Researcher: A helix-borne glutamate stands out in this site on YhbY, a bacterial RNA-binding protein involved in ribosome assembly.

The target is: MLTPKQRKYLEKEAHEMTPTAFIGKNGLTATVVHAVVENIDKNELIKVKIQKDAPVDKREAAQKIAEASGAEIVRIIGGTIILFKPLKENSRFPLP

The starting nanobody is: QVQLVESGGGLVQAGGSLRLSCGASGTSFRLVSWGWYRQASGKQRELVASIRIDKNTDYADSVKGRFTISRDNAKNTVYLQMNSLKPEDTAVYYCKALTLSEDGLDEYWGQGTQVTVSS

Predicted structure:
Amino acid sequence: MLTPKQRKYLEKEAHEMTPTAFIGKNGLTATVVHAVVENIDKNELIKVKIQKDAPVDKREAAQKIAEASGAEIVRIIGGTIILFKPLKENSRFPLP
Amino acid sequence: QVQLVESGGGLVQAGGSLRLSCGASGTSFRLVSWGWYRQASGKQRELVASIRIDKNTDYADSVKGRFTISRDNAKNTVYLQMNSLKPEDTAVYYCKALTLSEDGLDEYWGQGTQVTVSS
């Protein structure tokens, strides 16, 4: 579980990032899940964009995708989910 | 389709232990994560413990140090070892599974099992 201080640090680090995965009109498909897993395993900190026509509740979708990818939810803002999964060694994002 | 079956509930004296089990059956799915939830009479359902495929666990503050969640991936089964039980642990306990299939992520719930802790 991330502390408030850790969330603030990660939000700052994510500020300039663009989304690398998208949840569209077909929802949380296997293709979307695999894309999130690949991206977060490589990059540790990513943004996932929920498109306007996605038939999902934002909080539920964030929880499910975090569970499926082994990530923590940093923040849900607008249609964007910020996810964090640090590498076990040599993480680019040393938590405060 | 996936079906979940809980077992292991019952009546126990305060300070005692119970072990809940939940098995998943069905075809063409992979277990992503499990959760145990409970609902006491007149209250909302609450998360008790969860375990992900990477075995990362999370616990409600009220059960930390007393309850342990574990999973057996070969048997598609999740367990909840409940030690040092208190009357306030009395509730219906539900297992939840998050699965991944060709159709994406789906969530399944068991029927619930009653746990009653007497003083």

Numbering runs sequentially along each chain. How do they meet?

Modeller: Every structure and outcome here is computed, not measured. The binder's Val32, Ser33, Arg52 and Leu98 surround that glutamate, target Glu67. In CDR3, Leu100 and Leu105 rest against target Val33.

Researcher: How would you characterise the impact of mutating the binder's asparagine 56 to aspartate?

Modeller: The predicted bound state is essentially unaltered, so the start remains the working design. This CDR2 residue gives up only a faint contact with target Glu72. Binder Arg52 loses contacts too, at no apparent cost.

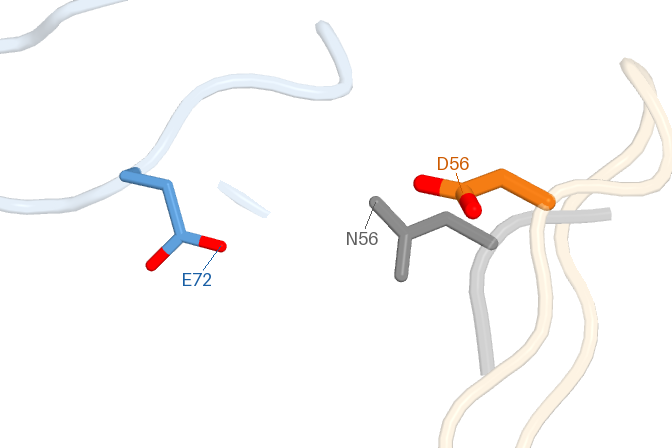
Asparagine 56 to aspartate near target Glu72, with the old side chain gray, the new orange and target residues blue. Throughout, dashed lines are the polar contacts of just the one model drawn; the text goes by what most predictions agree on, which may be fewer bonds.

Researcher: Do isoleucine 53 to serine and glutamate 102 to proline push affinity up or down?

Modeller: Up, in the prediction, and both carry forward. In CDR3, Pro102 turns a glancing contact with target Ala30 into a backbone hydrogen bond. Proline may steady the loop, while CDR2 position 53 makes no lasting contact, but their contributions aren't separated.

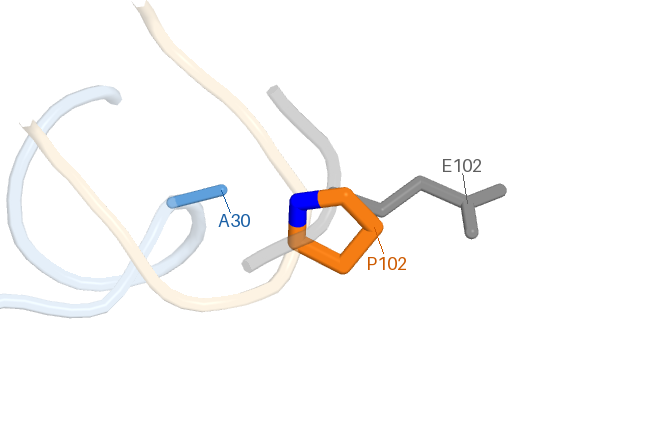
Glutamate 102 to proline beside target Ala30.

Researcher: What would you expect from serine 101 to threonine with glycine 104 to alanine?

Modeller: Expect stronger binding, probably; both join the working design. These CDR3 residues still only graze the target, but binder Leu105 and Arg52 gain hydrogen bonds to the backbones of target Leu28 and Glu67, respectively. A less flexible loop could explain it.

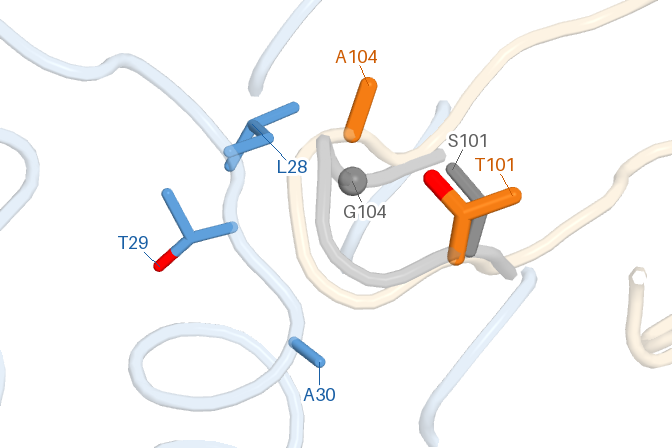
Glycine 104 to alanine and serine 101 to threonine near target Leu28, Thr29 and Ala30.

Researcher: Is binding diminished in the serine 33 to tyrosine design?

Modeller: No, predicted binding is enhanced, and the mutation stays. This CDR1 residue surrenders its hydrogen bond to target Glu67 but still lies against it, and the binder's framework Tyr37 supplies one instead. Binder Leu100 also reaches target His34. The ring may cover the glutamate better than serine can.

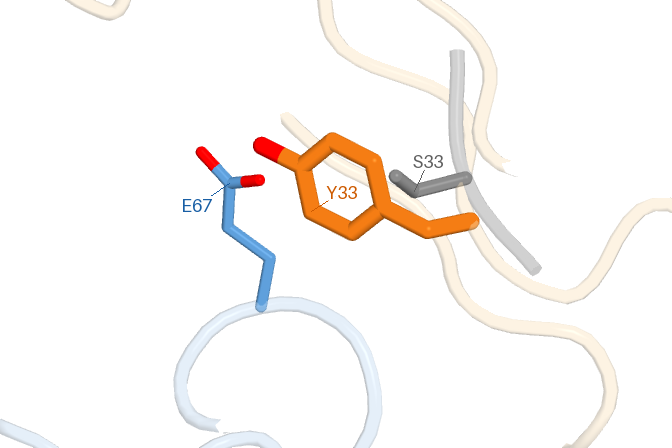
Serine 33 to tyrosine beside target Glu67.

Researcher: Say whether this combination hurts or helps: tyrosine 33 to leucine, arginine 52 to lysine, leucine 100 to glutamine and proline 102 to valine.

Modeller: It hurts predicted binding badly and is dropped. No reliable bound arrangement emerges. The original residues touch target Glu67, Ser69, Val33 and Ala30, so several supports may fail together, and no single mutation can be blamed.

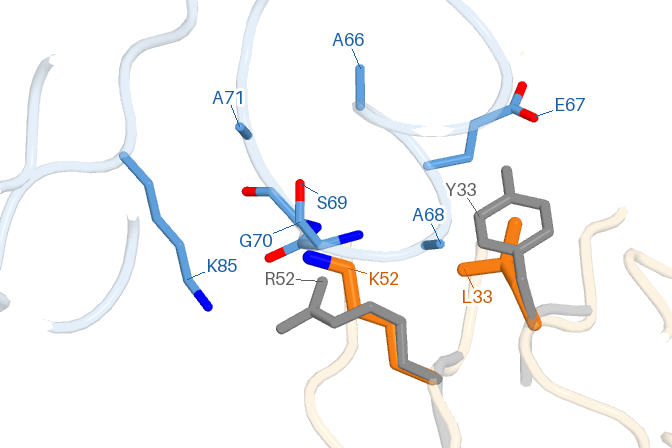
Arginine 52 to lysine and tyrosine 33 to leucine, overlaid on the earlier pose near target Glu67, Ser69 and Lys85.

Researcher: Should the leucine 98 to tyrosine design keep, gain or lose binding?

Modeller: It is predicted to lose binding, so leucine stays. This CDR3 position retains contact with target Lys64 and adds a hydrogen bond to Glu67, but binder Glu107 comes away from Lys64. The ring may crowd its neighbours.

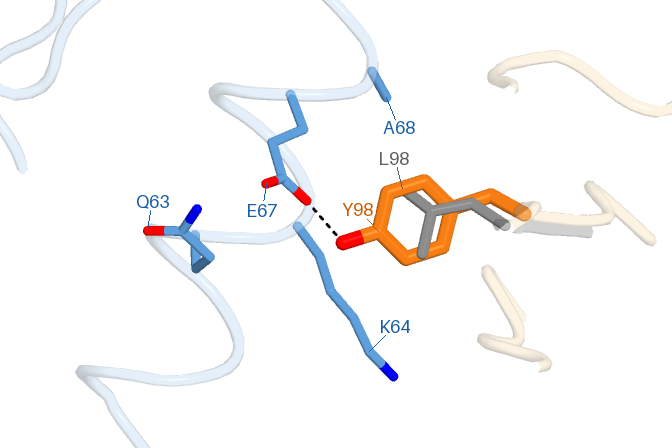
Leucine 98 to tyrosine among target Gln63, Lys64, Glu67 and Ala68.

Researcher: How does leucine 98 to arginine affect the bound state?

Modeller: The modelled complex is greatly destabilised, and leucine again stays. Arginine forms a salt bridge with target Glu67, but the binder shifts, losing backbone bonds to target Ala30 and Leu28 and its Tyr37 hydrogen bond. A compact hydrophobic residue seems to fit better than either larger replacement.

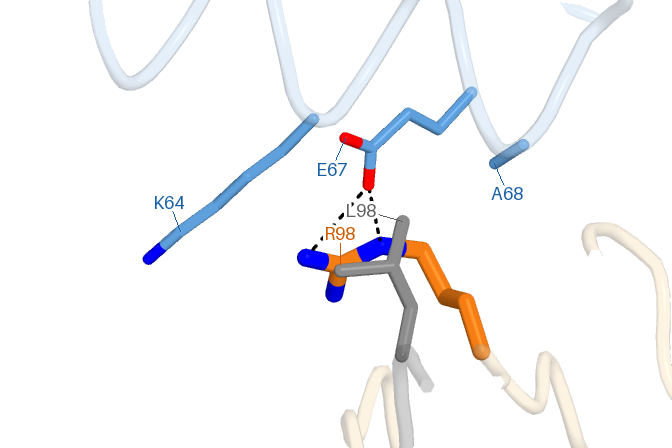
Leucine 98 to arginine among target Lys64, Glu67 and Ala68.

Researcher: Which way does affinity move with lysine 55 to glycine, asparagine 56 to serine, alanine 104 to glycine and glutamate 107 to serine?

Modeller: Down, by prediction, so none is kept. The two CDR2 positions hardly engage the target. Position 107 loosens against target Lys64, and binder Leu105 loses its backbone bond to target Leu28. Glycine's flexibility at 104 is a possible cause, though not an isolated one.

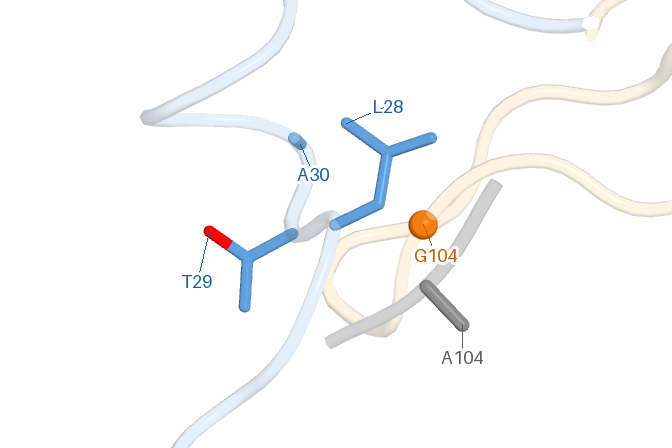
Alanine 104 to glycine near target Leu28, Thr29 and Ala30.

Researcher: What should I expect from aspartate 103 to glutamate?

Modeller: Expect roughly unchanged binding; the working design stands. Either acid at this CDR3 position merely skims target Asn26, Leu28 and Thr29, so extra length apparently offers little.

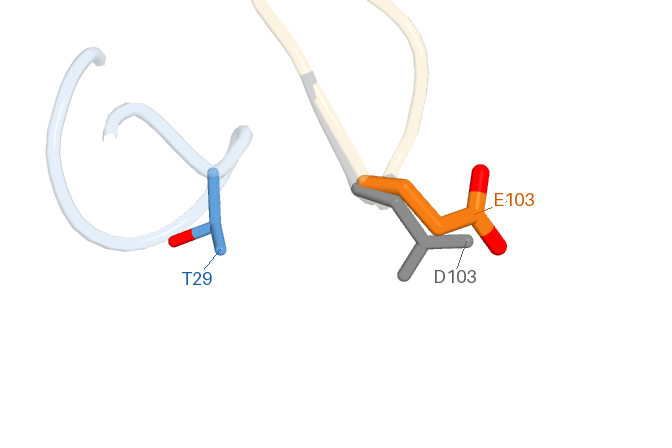
Aspartate 103 to glutamate near target Thr29.

Researcher: Is binding diminished by arginine 52 to threonine with leucine 105 to glutamate?

Modeller: Yes, severely in the prediction, which cannot place the binder reliably. Neither is kept. Leu105 normally nestles against target Leu28, Val33 and Lys64. Burying a charge there is plausibly costly, although removing Arg52 from target Ser69 and Gly70 may contribute.

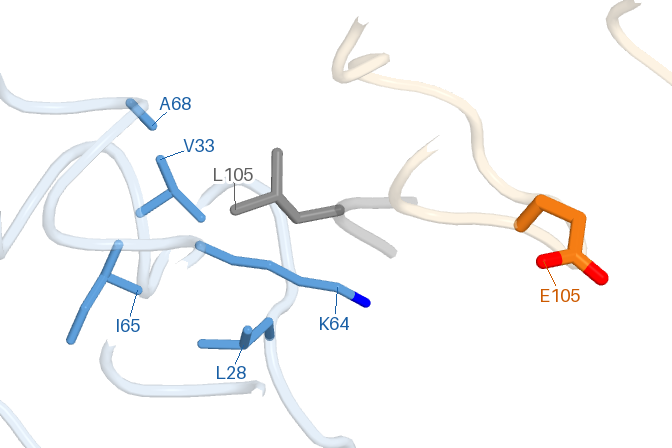
Leucine 105 to glutamate, overlaid on the earlier pose near target Leu28, Val33 and Lys64.

Researcher: Does leucine 100 to valine with aspartate 103 to threonine hurt or help?

Modeller: It hurts computed binding greatly, and both are discarded. Leucine spans target Ala30, Val33 and His34, whereas the shorter valine reaches only Ala30, and binder Pro102 loses its backbone bond. Position 103 keeps its faint contacts, so lost reach at 100 is the likelier explanation.

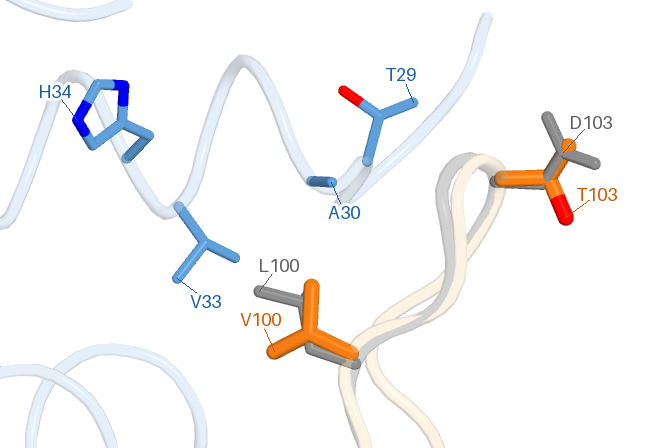
Leucine 100 to valine and aspartate 103 to threonine near target Thr29, Ala30, Val33 and His34.

Researcher: Is binding kept, gained or lost with leucine 31 to isoleucine, tryptophan 34 to arginine, aspartate 103 to glutamate and glutamate 107 to alanine?

Modeller: A gain is predicted, and all four carry forward. Neither CDR1 position, 31 or 34, holds the target, and Glu103 alone makes little difference. Ala107 sheds packing against target Lys64 but removes a negative charge near target Glu67, while binder Leu98 gains contact with target Ala68. Relieved repulsion is plausible but unproven, since the earlier combination containing Ser107 also removes that charge and fares worse.

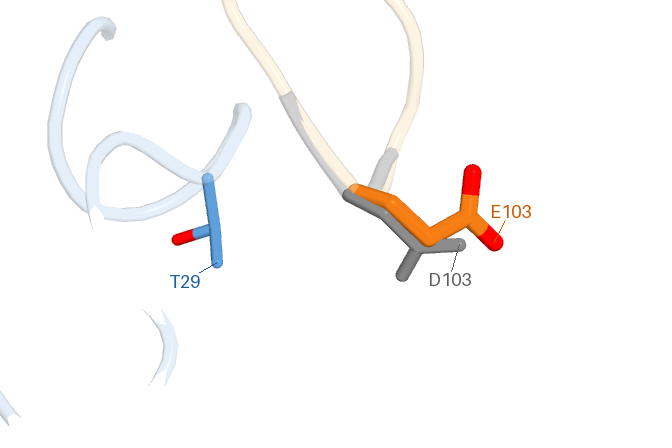
Aspartate 103 to glutamate beside target Thr29.

Researcher: How would you characterise the effect of tyrosine 33 to lysine?

Modeller: The predicted bound state is strongly destabilised, with no dependable placement, so tyrosine remains. Lysine could in principle pair with target Glu67, but opposite charge apparently cannot replace the ring's packing.

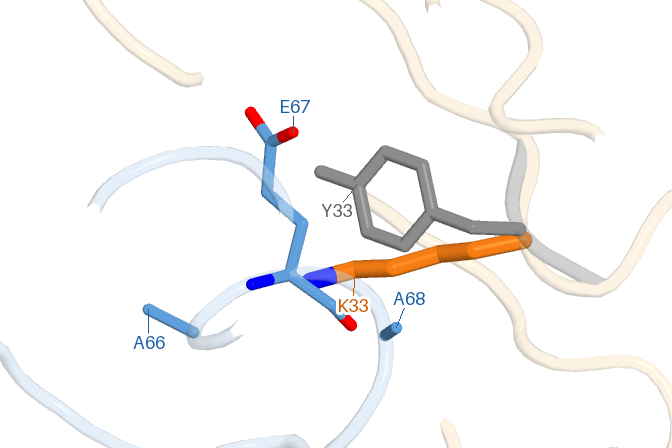
Tyrosine 33 to lysine, overlaid on the earlier pose near target Ala66, Glu67 and Ala68.

Researcher: Does aspartate 106 to lysine push affinity up or down?

Modeller: Neither, the predictions suggest, and aspartate stays. Both residues at this CDR3 position only brush target Lys64, perhaps too loosely for charge reversal to matter.

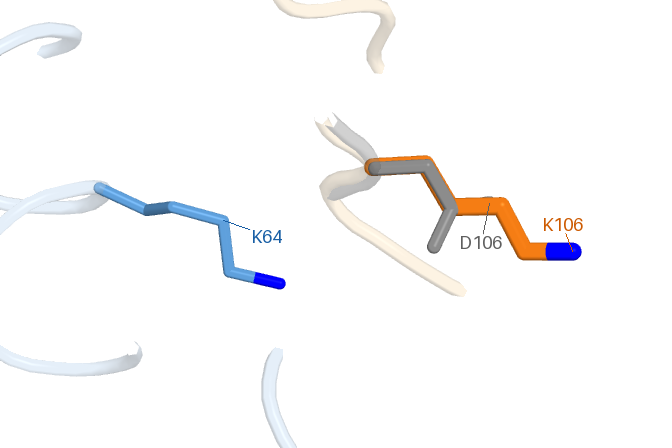
Aspartate 106 to lysine near target Lys64.

Researcher: What would you expect from arginine 52 to leucine with aspartate 58 to serine?

Modeller: Expect similar binding, so neither is adopted. Position 52 trades target Ser69 and Gly70 for Ala68 and no longer puts a positive charge near target Lys85, changes that may balance. Position 58, also in CDR2, has no stable contact either way.

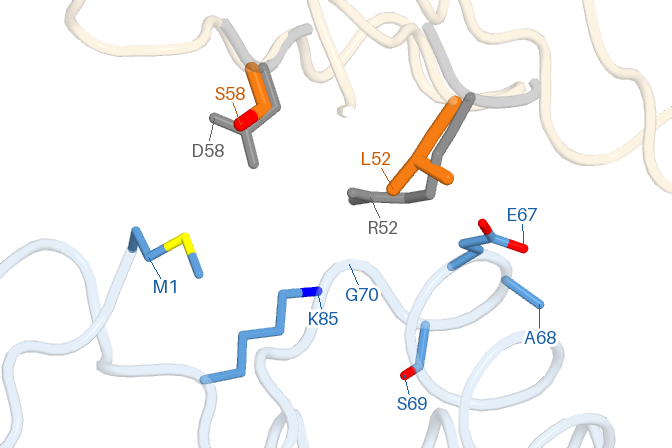
Arginine 52 to leucine and aspartate 58 to serine, with target Ala68, Ser69, Gly70 and Lys85.

Researcher: Is binding diminished in the alanine 107 to tryptophan design?

Modeller: Yes, modelled binding falls sharply, so alanine stays. Tryptophan presses against target Lys64, and binder Arg52 moves into a salt bridge with target Glu67, while binder Tyr37 loses its hydrogen bond there. The bulk may disturb the arrangement around the glutamate.

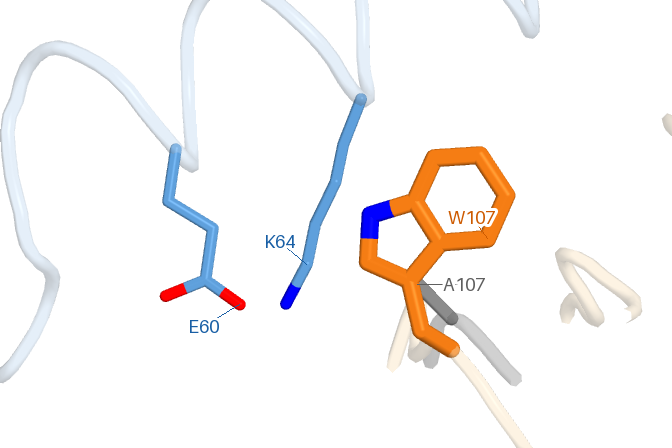
Alanine 107 to tryptophan near target Glu60 and Lys64.

Researcher: Which design comes out best overall?

Modeller: The current working design, with a confidently modelled interface and far better predicted binding than the start. It carries Ile31, Tyr33, Arg34, Ser53, Thr101, Pro102, Glu103, Ala104 and Ala107.

Its sequence is: QVQLVESGGGLVQAGGSLRLSCGASGTSFRIVYRGWYRQASGKQRELVASIRSDKNTDYADSVKGRFTISRDNAKNTVYLQMNSLKPEDTAVYYCKALTLTPEALDAYWGQGTQVTVSS

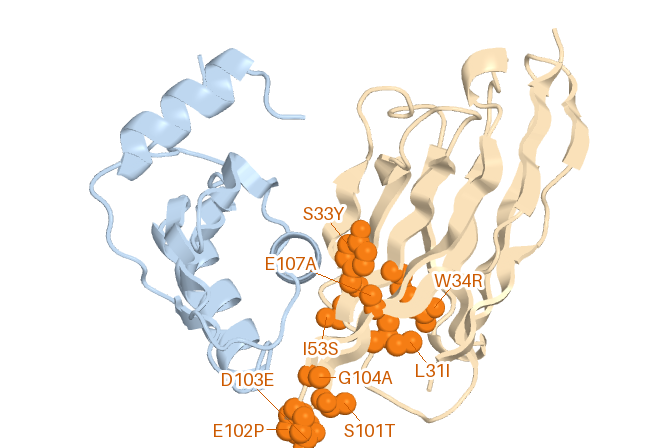
The final complex, with the target pale blue, the binder pale orange and side chains that differ from the start as orange spheres.

Researcher: What does this target want from a binder?

Modeller: The predictions favour medium-sized hydrophobic side chains in CDR3: Leu98 against target Lys64 and Ala68, Leu100 across target Ala30, Val33 and His34, and Leu105 against target Leu28, Val33 and Lys64. Backbone hydrogen bonds from binder Pro102 and Leu105 secure that loop, probably helped by limited flexibility.

Around target Glu67, they favour the binder's aromatic Tyr33, a hydrogen bond from its Tyr37 and a salt bridge from its Lys96. Binder positions 56, 103 and 106 appear more tolerant.

They discourage larger residues at binder position 98, bulk at 107 and lysine at 33. Less certainly, because those mutations come in combinations, they discourage shortening 100 or charging 105. A new salt bridge to the glutamate appears to be a poor trade when it comes at the cost of existing hydrogen bonds.